# A nanobody against the strands and loops of GFA

A methionine on a β strand anchors this site on GFA, the glutathione-dependent formaldehyde-activating enzyme from Alphaproteobacteria. Its flexible, oily side chain shares the surface with aromatic rings and more polar loops, giving a nanobody several kinds of chemistry to match.

Target sequence: MKSPMTGGCLCGAVRYEASGQPAMQGVCHCRNCQKQAGTAFSMIVGVPEAAVTVSGTPATYIDHGESGNEVRREFCATCGSPLFSKVAAMPGMVFIKAGTLDDTSGFAPAFQVWAKSRQDWIDLGAVPAFDTNPG

Starting nanobody: QLQLVETGGGLVKPGGSLRLSCVVSGFTISDYYMAWVRQAPGKELEWVSSIVPRNGVTYYEDSVKGRFTISTDNAKNTLYLQMSSLKPEDTAVYYCARLDPGRTYRMYWGQGTQVTVSS

Predicted starting complex, target first:
Amino acid sequence: MKSPMTGGCLCGAVRYEASGQPAMQGVCHCRNCQKQAGTAFSMIVGVPEAAVTVSGTPATYIDHGESGNEVRREFCATCGSPLFSKVAAMPGMVFIKAGTLDDTSGFAPAFQVWAKSRQDWIDLGAVPAFDTNPG
Amino acid sequence: QLQLVETGGGLVKPGGSLRLSCVVSGFTISDYYMAWVRQAPGKELEWVSSIVPRNGVTYYEDSVKGRFTISTDNAKNTLYLQMSSLKPEDTAVYYCARLDPGRTYRMYWGQGTQVTVSS
Repeated sequence: MKSPMTGGCLCGAVRYEASGQPAMQGVCHCRNCQKQAGTAFSMIVGVPEAAVTVSGTPATYIDHGESGNEVRREFCATCGSPLFSKVAAMPGMVFIKAGTLDDTSGFAPAFQVWAKSRQDWIDLGAVPAFDTNPG
Repeated sequence: QLQLVETGGGLVKPGGSLRLSCVVSGFTISDYYMAWVRQAPGKELEWVSSIVPRNGVTYYEDSVKGRFTISTDNAKNTLYLQMSSLKPEDTAVYYCARLDPGRTYRMYWGQGTQVTVSS
């Protein structure tokens, strides 16, 4: 990924800059991510929250994971673009929706999670697929 | 049930090396995204390095890149952090973590191991 990573919502009311390299890059197939992103899967770039500077004020929807952990889903109140997810159980991390990056050419998912919810027509090839339930 | 046990910390002089180990039970590390995180006194938790054990893809925070190496031994269900060229700013409690992004949004972590870099 090019550093700093820059991006924002469709209308430009919320912009961000993230310094350094991503801590993770991946795809989530879970149904909540599909609905929240309005896509077949969510593309995420995980970064330390301290590395992110945000201009503008996103709106927040408070969601909960299967464990009951709070998930803050941040989006532009004007245009609706989903931008960030922040998870109380992962303090200090923010997950950027990769489709909001100004330069998406460096996005290279290393994993896909919740593969059991993957839509049948999607094939991400050799990208390792993880079921979230341990065996 | 689910346990992550960190070892290998200690007191070391600047420029020195340590190898941290994390023995995992209750799940298979090659099925998950694994990481090392640290917390210095009075500071927030900081991500250090991550690995996808199934394919060996690694990521490093900029200040440790070139000095630290994350690796796994999947047969021993063990995560490692080889630290070299240690600096006083590396002083922290180091935690082994399993990161569950997506629907579960969880981090599982151990008790930590103290690394102190001091003259």

Every structure and binding outcome here was computed, and none was measured.

In the starting model, that methionine, the target's M24, lay against the nanobody's Y33 in CDR1, Y59 in CDR2, and L99 and P101 in CDR3. CDR2 also met the target's A110, P128 and F130, while CDR3 extended toward the target's E66, V71 and W114. Each candidate was made from the working design, meaning the best one so far, and compared with it.

## CDR3 against the strand valines

The Y105L substitution was predicted to bind more weakly than the starting nanobody. The CDR3 tyrosine had rested on the target's V71 and V87 and formed a hydrogen bond with its R73. Leucine remains hydrophobic but lacks both ring and hydroxyl. It could not be placed reliably, so its contacts were unknown, and tyrosine stayed.

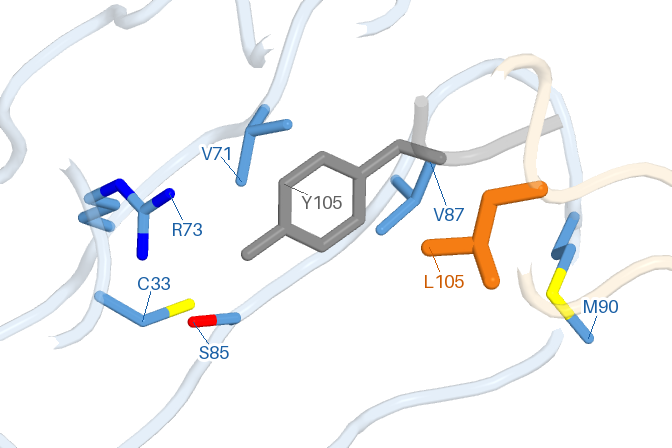
Y105L near the target's V71, R73 and V87, with the old side chain in gray, the new one in orange and target residues in blue. Each close-up shows one of several predicted models, with close polar atoms joined by dashes; only those that persist from model to model count as bonds in the text.

Y105W was expected to enhance affinity. Tryptophan kept the contacts with the target's V71 and V87, reached its F95, and made a backbone hydrogen bond to its N69, although the bond to R73 was gone. Elsewhere, the binder's D100 settled against the target's N133. Taken with leucine, this suggested that a broad aromatic face mattered more here than the hydroxyl. Y105W entered the working design.

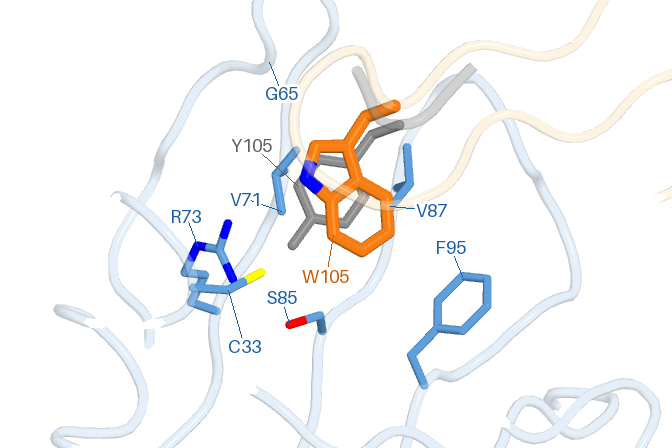
Y105W among the target's V71, R73, V87 and F95.

## CDR3 beside the C-terminal tail

D100W was computed to be unfavorable. The binder's aspartate had lain against N133 in the target's tail, whereas the tryptophan candidate had no dependable pose. A bulky double ring may be hard to accommodate where a short polar side chain met a polar neighbor.

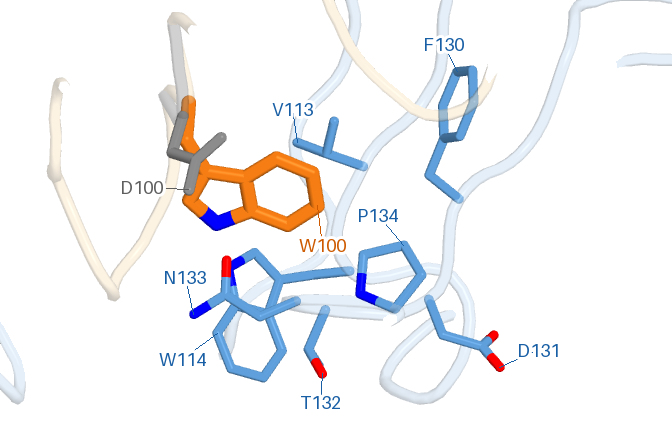
D100W with the target's W114, F130, N133 and P134.

Weaker binding was predicted for G102A. The binder's glycine had only grazed the target's C28 and N133, and the alanine's placement was uncertain. Glycine permits tight spacing and backbone angles that other residues resist, so even an added methyl group might have disturbed the loop.

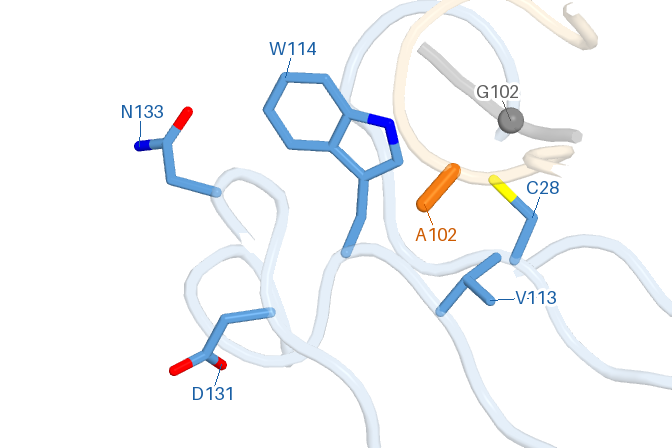
G102A near the target's C28, W114 and N133.

The D100Y candidate was expected to reduce affinity sharply. No trustworthy arrangement emerged to replace the aspartate's contact with the target's N133. Tyrosine's hydroxyl can form hydrogen bonds, but it sits at the end of a much longer, rigid side chain. The contacts did not explain why it fared worse than tryptophan.

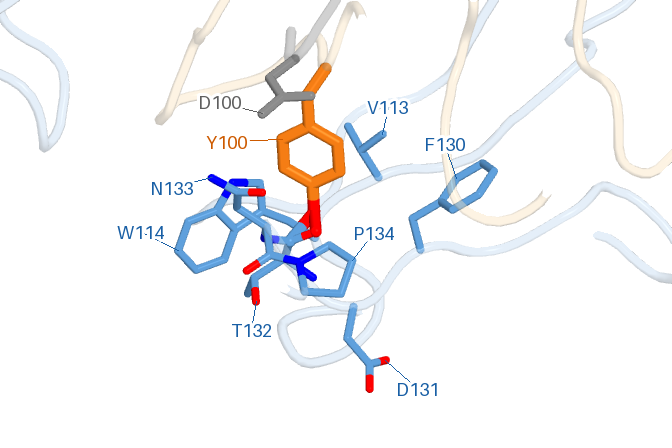
D100Y beside the target's V113, W114, F130 and N133.

D100M was expected to hurt binding. Methionine is more flexible than either aromatic residue, yet it too lacked a reliable position where aspartate had touched the target's N133. All of these replacements added size and removed a negative charge, so either change could have mattered. The working design kept D100.

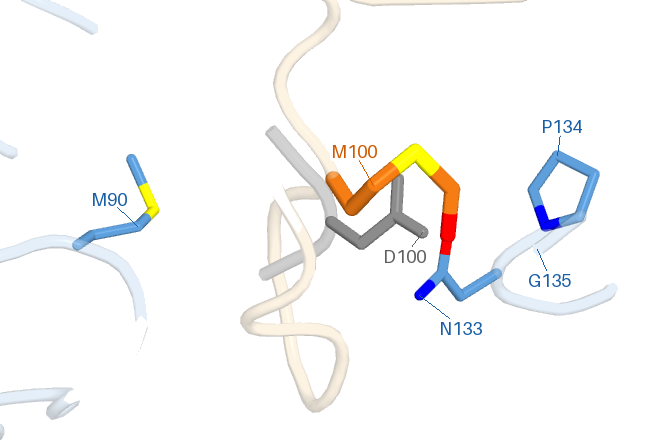
D100M with the target's M90, N133, P134 and G135.

At the base of CDR3, R98H was predicted to bind more weakly. Arginine had made only glancing contact with the target's P134 and G135, and the histidine candidate could not be modelled with confidence. Histidine is shorter and usually neutral, so the loss of reach or charge may have been responsible.

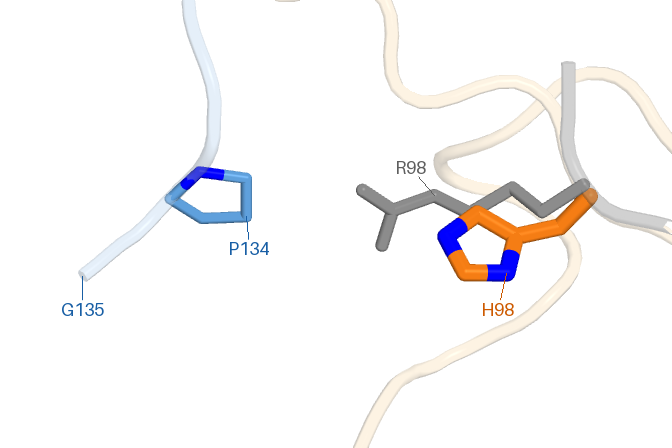
R98H next to the target's P134 and G135.

R98W was computed to be unfavorable. Tryptophan offered more surface than the arginine that had brushed the target's P134 and G135, but it yielded no clear binding geometry. Bulk alone apparently could not stand in for arginine.

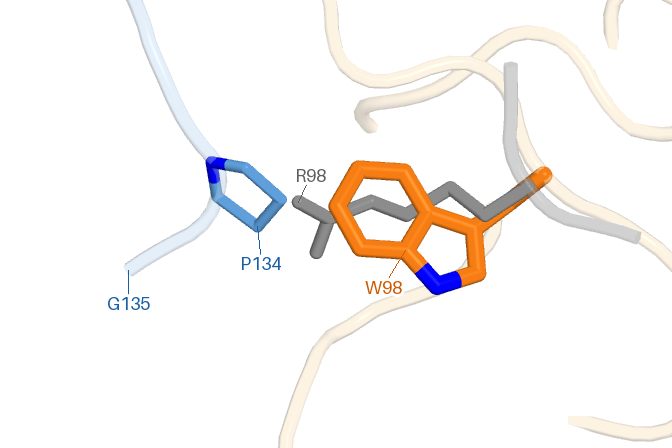
R98W alongside the target's P134 and G135.

Reversing the charge with R98D was expected to reduce affinity. The aspartate's position relative to the target's tail was unresolved. Arginine's faint contacts there did little to explain any of these losses, and one possibility is that it supported the shape of CDR3, as arginines at the base of this loop often do. The binder's R98 was retained.

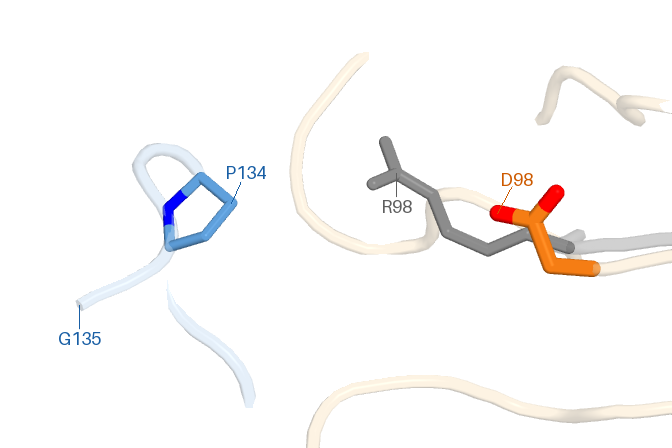
R98D near the target's P134 and G135.

## CDR3 along the E66 and S67 loop

T104P was predicted to bind more weakly. The binder's threonine had touched the target's E66 and N133, forming a hydrogen bond to N133 and another, through its backbone, to the target's S67. Proline has no hydroxyl or backbone NH and restricts the chain's shape. That could have disrupted these bonds, though its pose was too uncertain to tell.

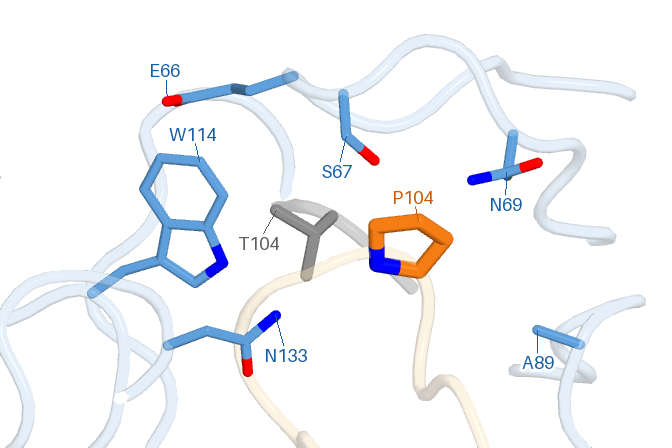
T104P among the target's E66, S67, W114 and N133.

R106L was computed to be strongly unfavorable. The binder's arginine had merely skimmed the target's S67, N69, A89 and M90, and leucine had no reliable placement. Such light contacts did not account for so large an effect. A charged side chain may simply suit this partly polar edge better than an oily one.

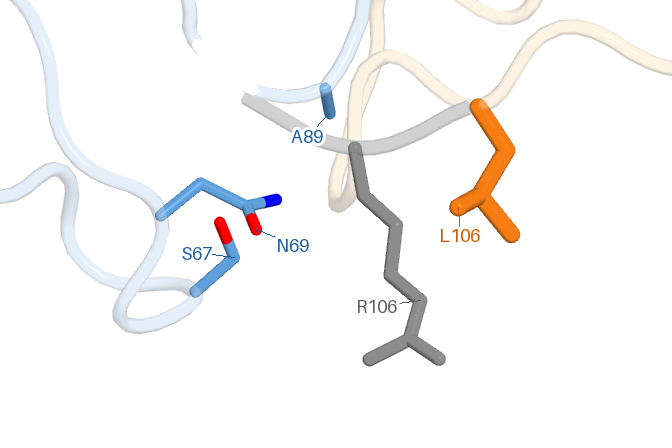
R106L beside the target's S67, N69 and A89.

Removing a side chain with R103G was expected to hurt. Arginine had lain against the target's C30 and W114, with a hydrogen bond between its backbone and that of the target's E66. The glycine candidate gave no convincing pose. It probably lost that packing and may have loosened the loop, so the working design still carried only Y105W.

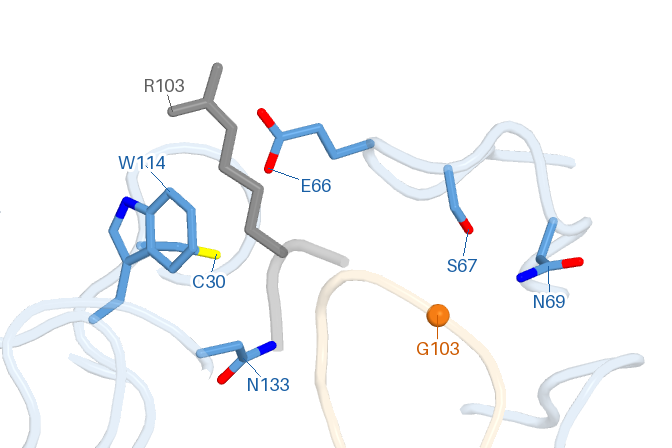
R103G laid onto the earlier design's pose, with the target's C30, E66 and W114.

## The M24 patch and its surroundings

P101F was predicted to bind much more tightly. The binder's proline had contacted the target's M24 and F111, and phenylalanine kept both while reaching its M90 and F95. The backbone hydrogen bond to the target's N133 persisted, joined by one to its W114. Methionines and aromatic rings make good partners for a phenyl ring, so fuller packing of this patch was a likely source of the gain.

The rest of the interface adjusted too. The binder's V52 met the target's F111, while the binder's Y33 lost its hydrogen bond to the target's M24 backbone and the binder's T104 stopped packing against the target's N133. P101F was carried forward with Y105W.

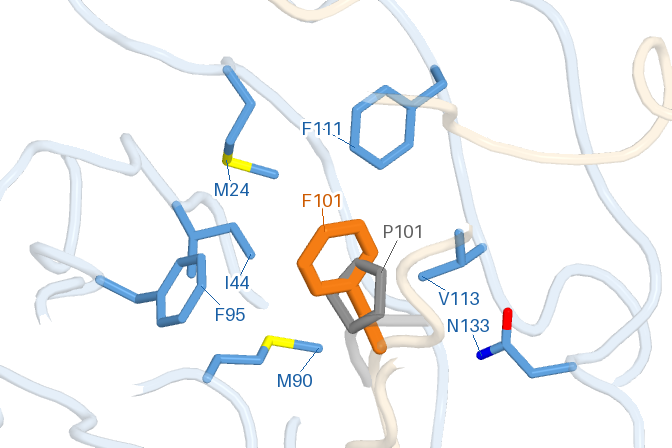
P101F among the target's M24, M90, F95 and F111.

R103E left predicted affinity about the same. Glutamate preserved arginine's packing against the target's C30, E66 and W114, along with the backbone bond to E66. The salt bridge to E66 gave way to a close pair of negative charges, but glutamate also touched the target's N32 and hydrogen-bonded to the backbone of its R31 and N32. These changes may have offset each other, and arginine stayed.

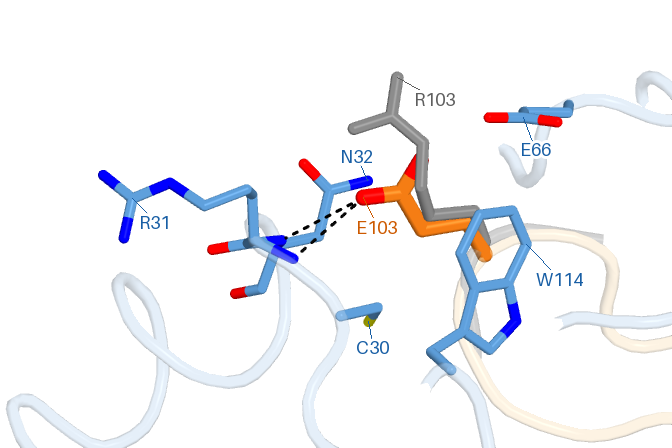
R103E with the target's C30, R31, N32, E66 and W114.

The CDR3 substitution L99Y was expected to help. Tyrosine leaned on the target's M90, as leucine had, and the new contacts appeared in CDR1. There the binder's D31 and Y32 met the target's terminal G135, with D31 forming a hydrogen bond from backbone to backbone. The ring may have suited methionine better or helped indirectly by shifting the neighboring loop. L99Y joined the working design.

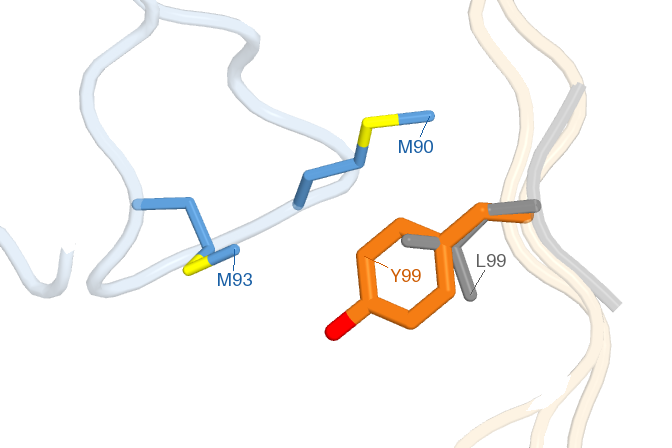
L99Y beside the target's M90 and M93.

## CDR2 at A110

V57L was expected to reduce affinity greatly. Both side chains touched the target's A110, but with leucine the binder's D31 lost its hold on the target's G135, and the binder's Y59 came away from the target's P22. The binder's R54 did gain a hydrogen bond to the target's A129 backbone. The longer side chain may have nudged the whole nanobody out of position, and valine was kept.

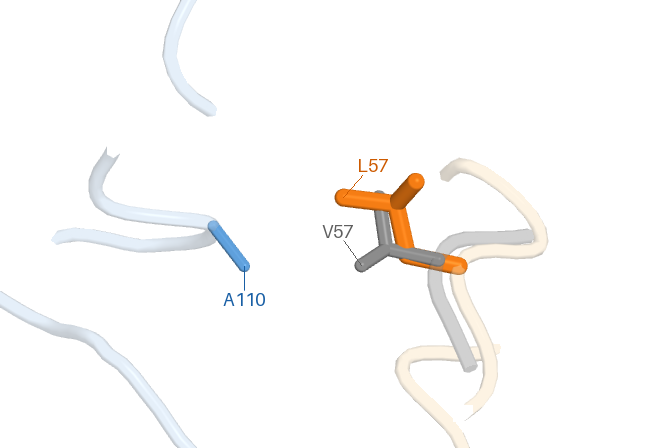
V57L next to the target's A110.

## CDR3 between E66 and W114

T104Y was computed to be roughly neutral. Tyrosine retained the backbone hydrogen bond to the target's S67 and added packing against its E66, S67 and W114, but gave up threonine's bond to its N133. The binder's D31 and Y32 also left the target's G135, with Y32 picking up N133. Gains on one side seemed to balance losses on the other, so threonine remained.

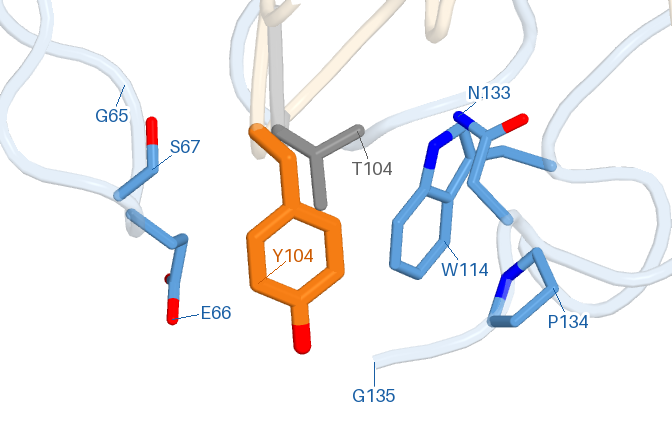
T104Y near the target's E66, S67, W114 and N133.

R103I was predicted to bind about as tightly as the working design. Isoleucine maintained the contacts with the target's C30, E66 and W114, kept the backbone bond to E66, and reached the target's N32. The salt bridge disappeared, as did the binder's D31 hydrogen bond and Y32 contact with the target's G135. Alongside glycine and glutamate, this suggested that packing mattered more here than charge. The substitution was not adopted.

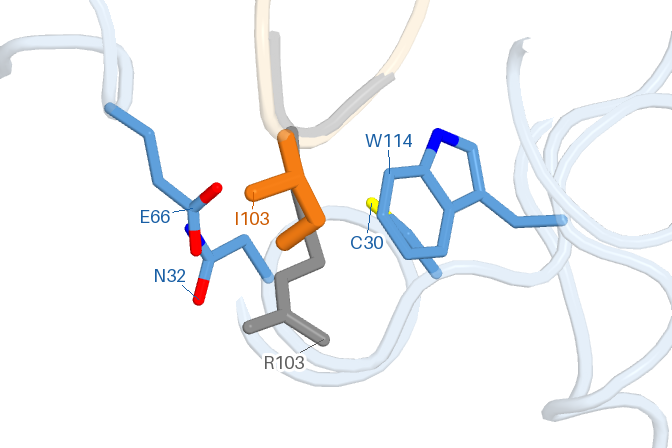
R103I among the target's C30, N32, E66 and W114.

## The whole interface

The best design carried L99Y+P101F+Y105W and was predicted to bind far more tightly than the starting nanobody, with a confidently modelled interface.

Final sequence: QLQLVETGGGLVKPGGSLRLSCVVSGFTISDYYMAWVRQAPGKELEWVSSIVPRNGVTYYEDSVKGRFTISTDNAKNTLYLQMSSLKPEDTAVYYCARYDFGRTWRMYWGQGTQVTVSS

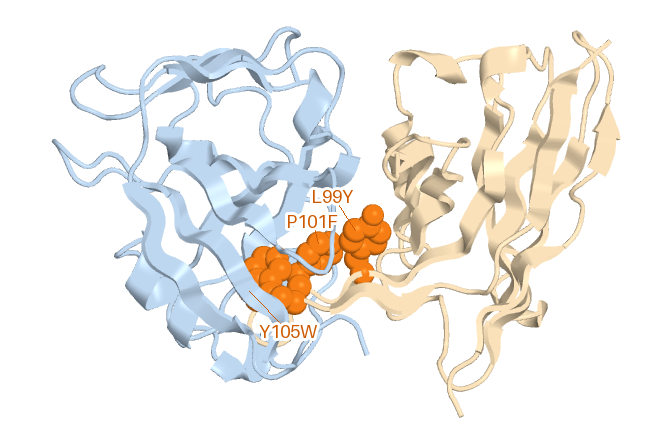
The final complex, with the target in pale blue, the binder in pale orange and the side chains of L99Y+P101F+Y105W as orange spheres.

The predictions favored aromatic CDR3 side chains where the target offered hydrophobic partners. The largest gain came from phenylalanine at binder position 101, against the target's M24, M90, F95 and F111. Tryptophan at 105 covered the target's V71, V87 and F95, and tyrosine at 99 met its M90. Around them, the binder's Y33, W47 and Y59 held the target's strand near A23, while its D31 and Y32 engaged the tail.

Binder position 103 accepted positive, negative or hydrophobic side chains that packed against the target's C30 and W114, but not glycine. Position 104 accepted threonine or tyrosine, both of which kept the backbone bond to the target's S67, but not proline. Elsewhere in the binder, the predictions favored keeping arginine at 98 and 106 and avoiding extra bulk at V57, D100 and G102, even where the existing contacts looked slight.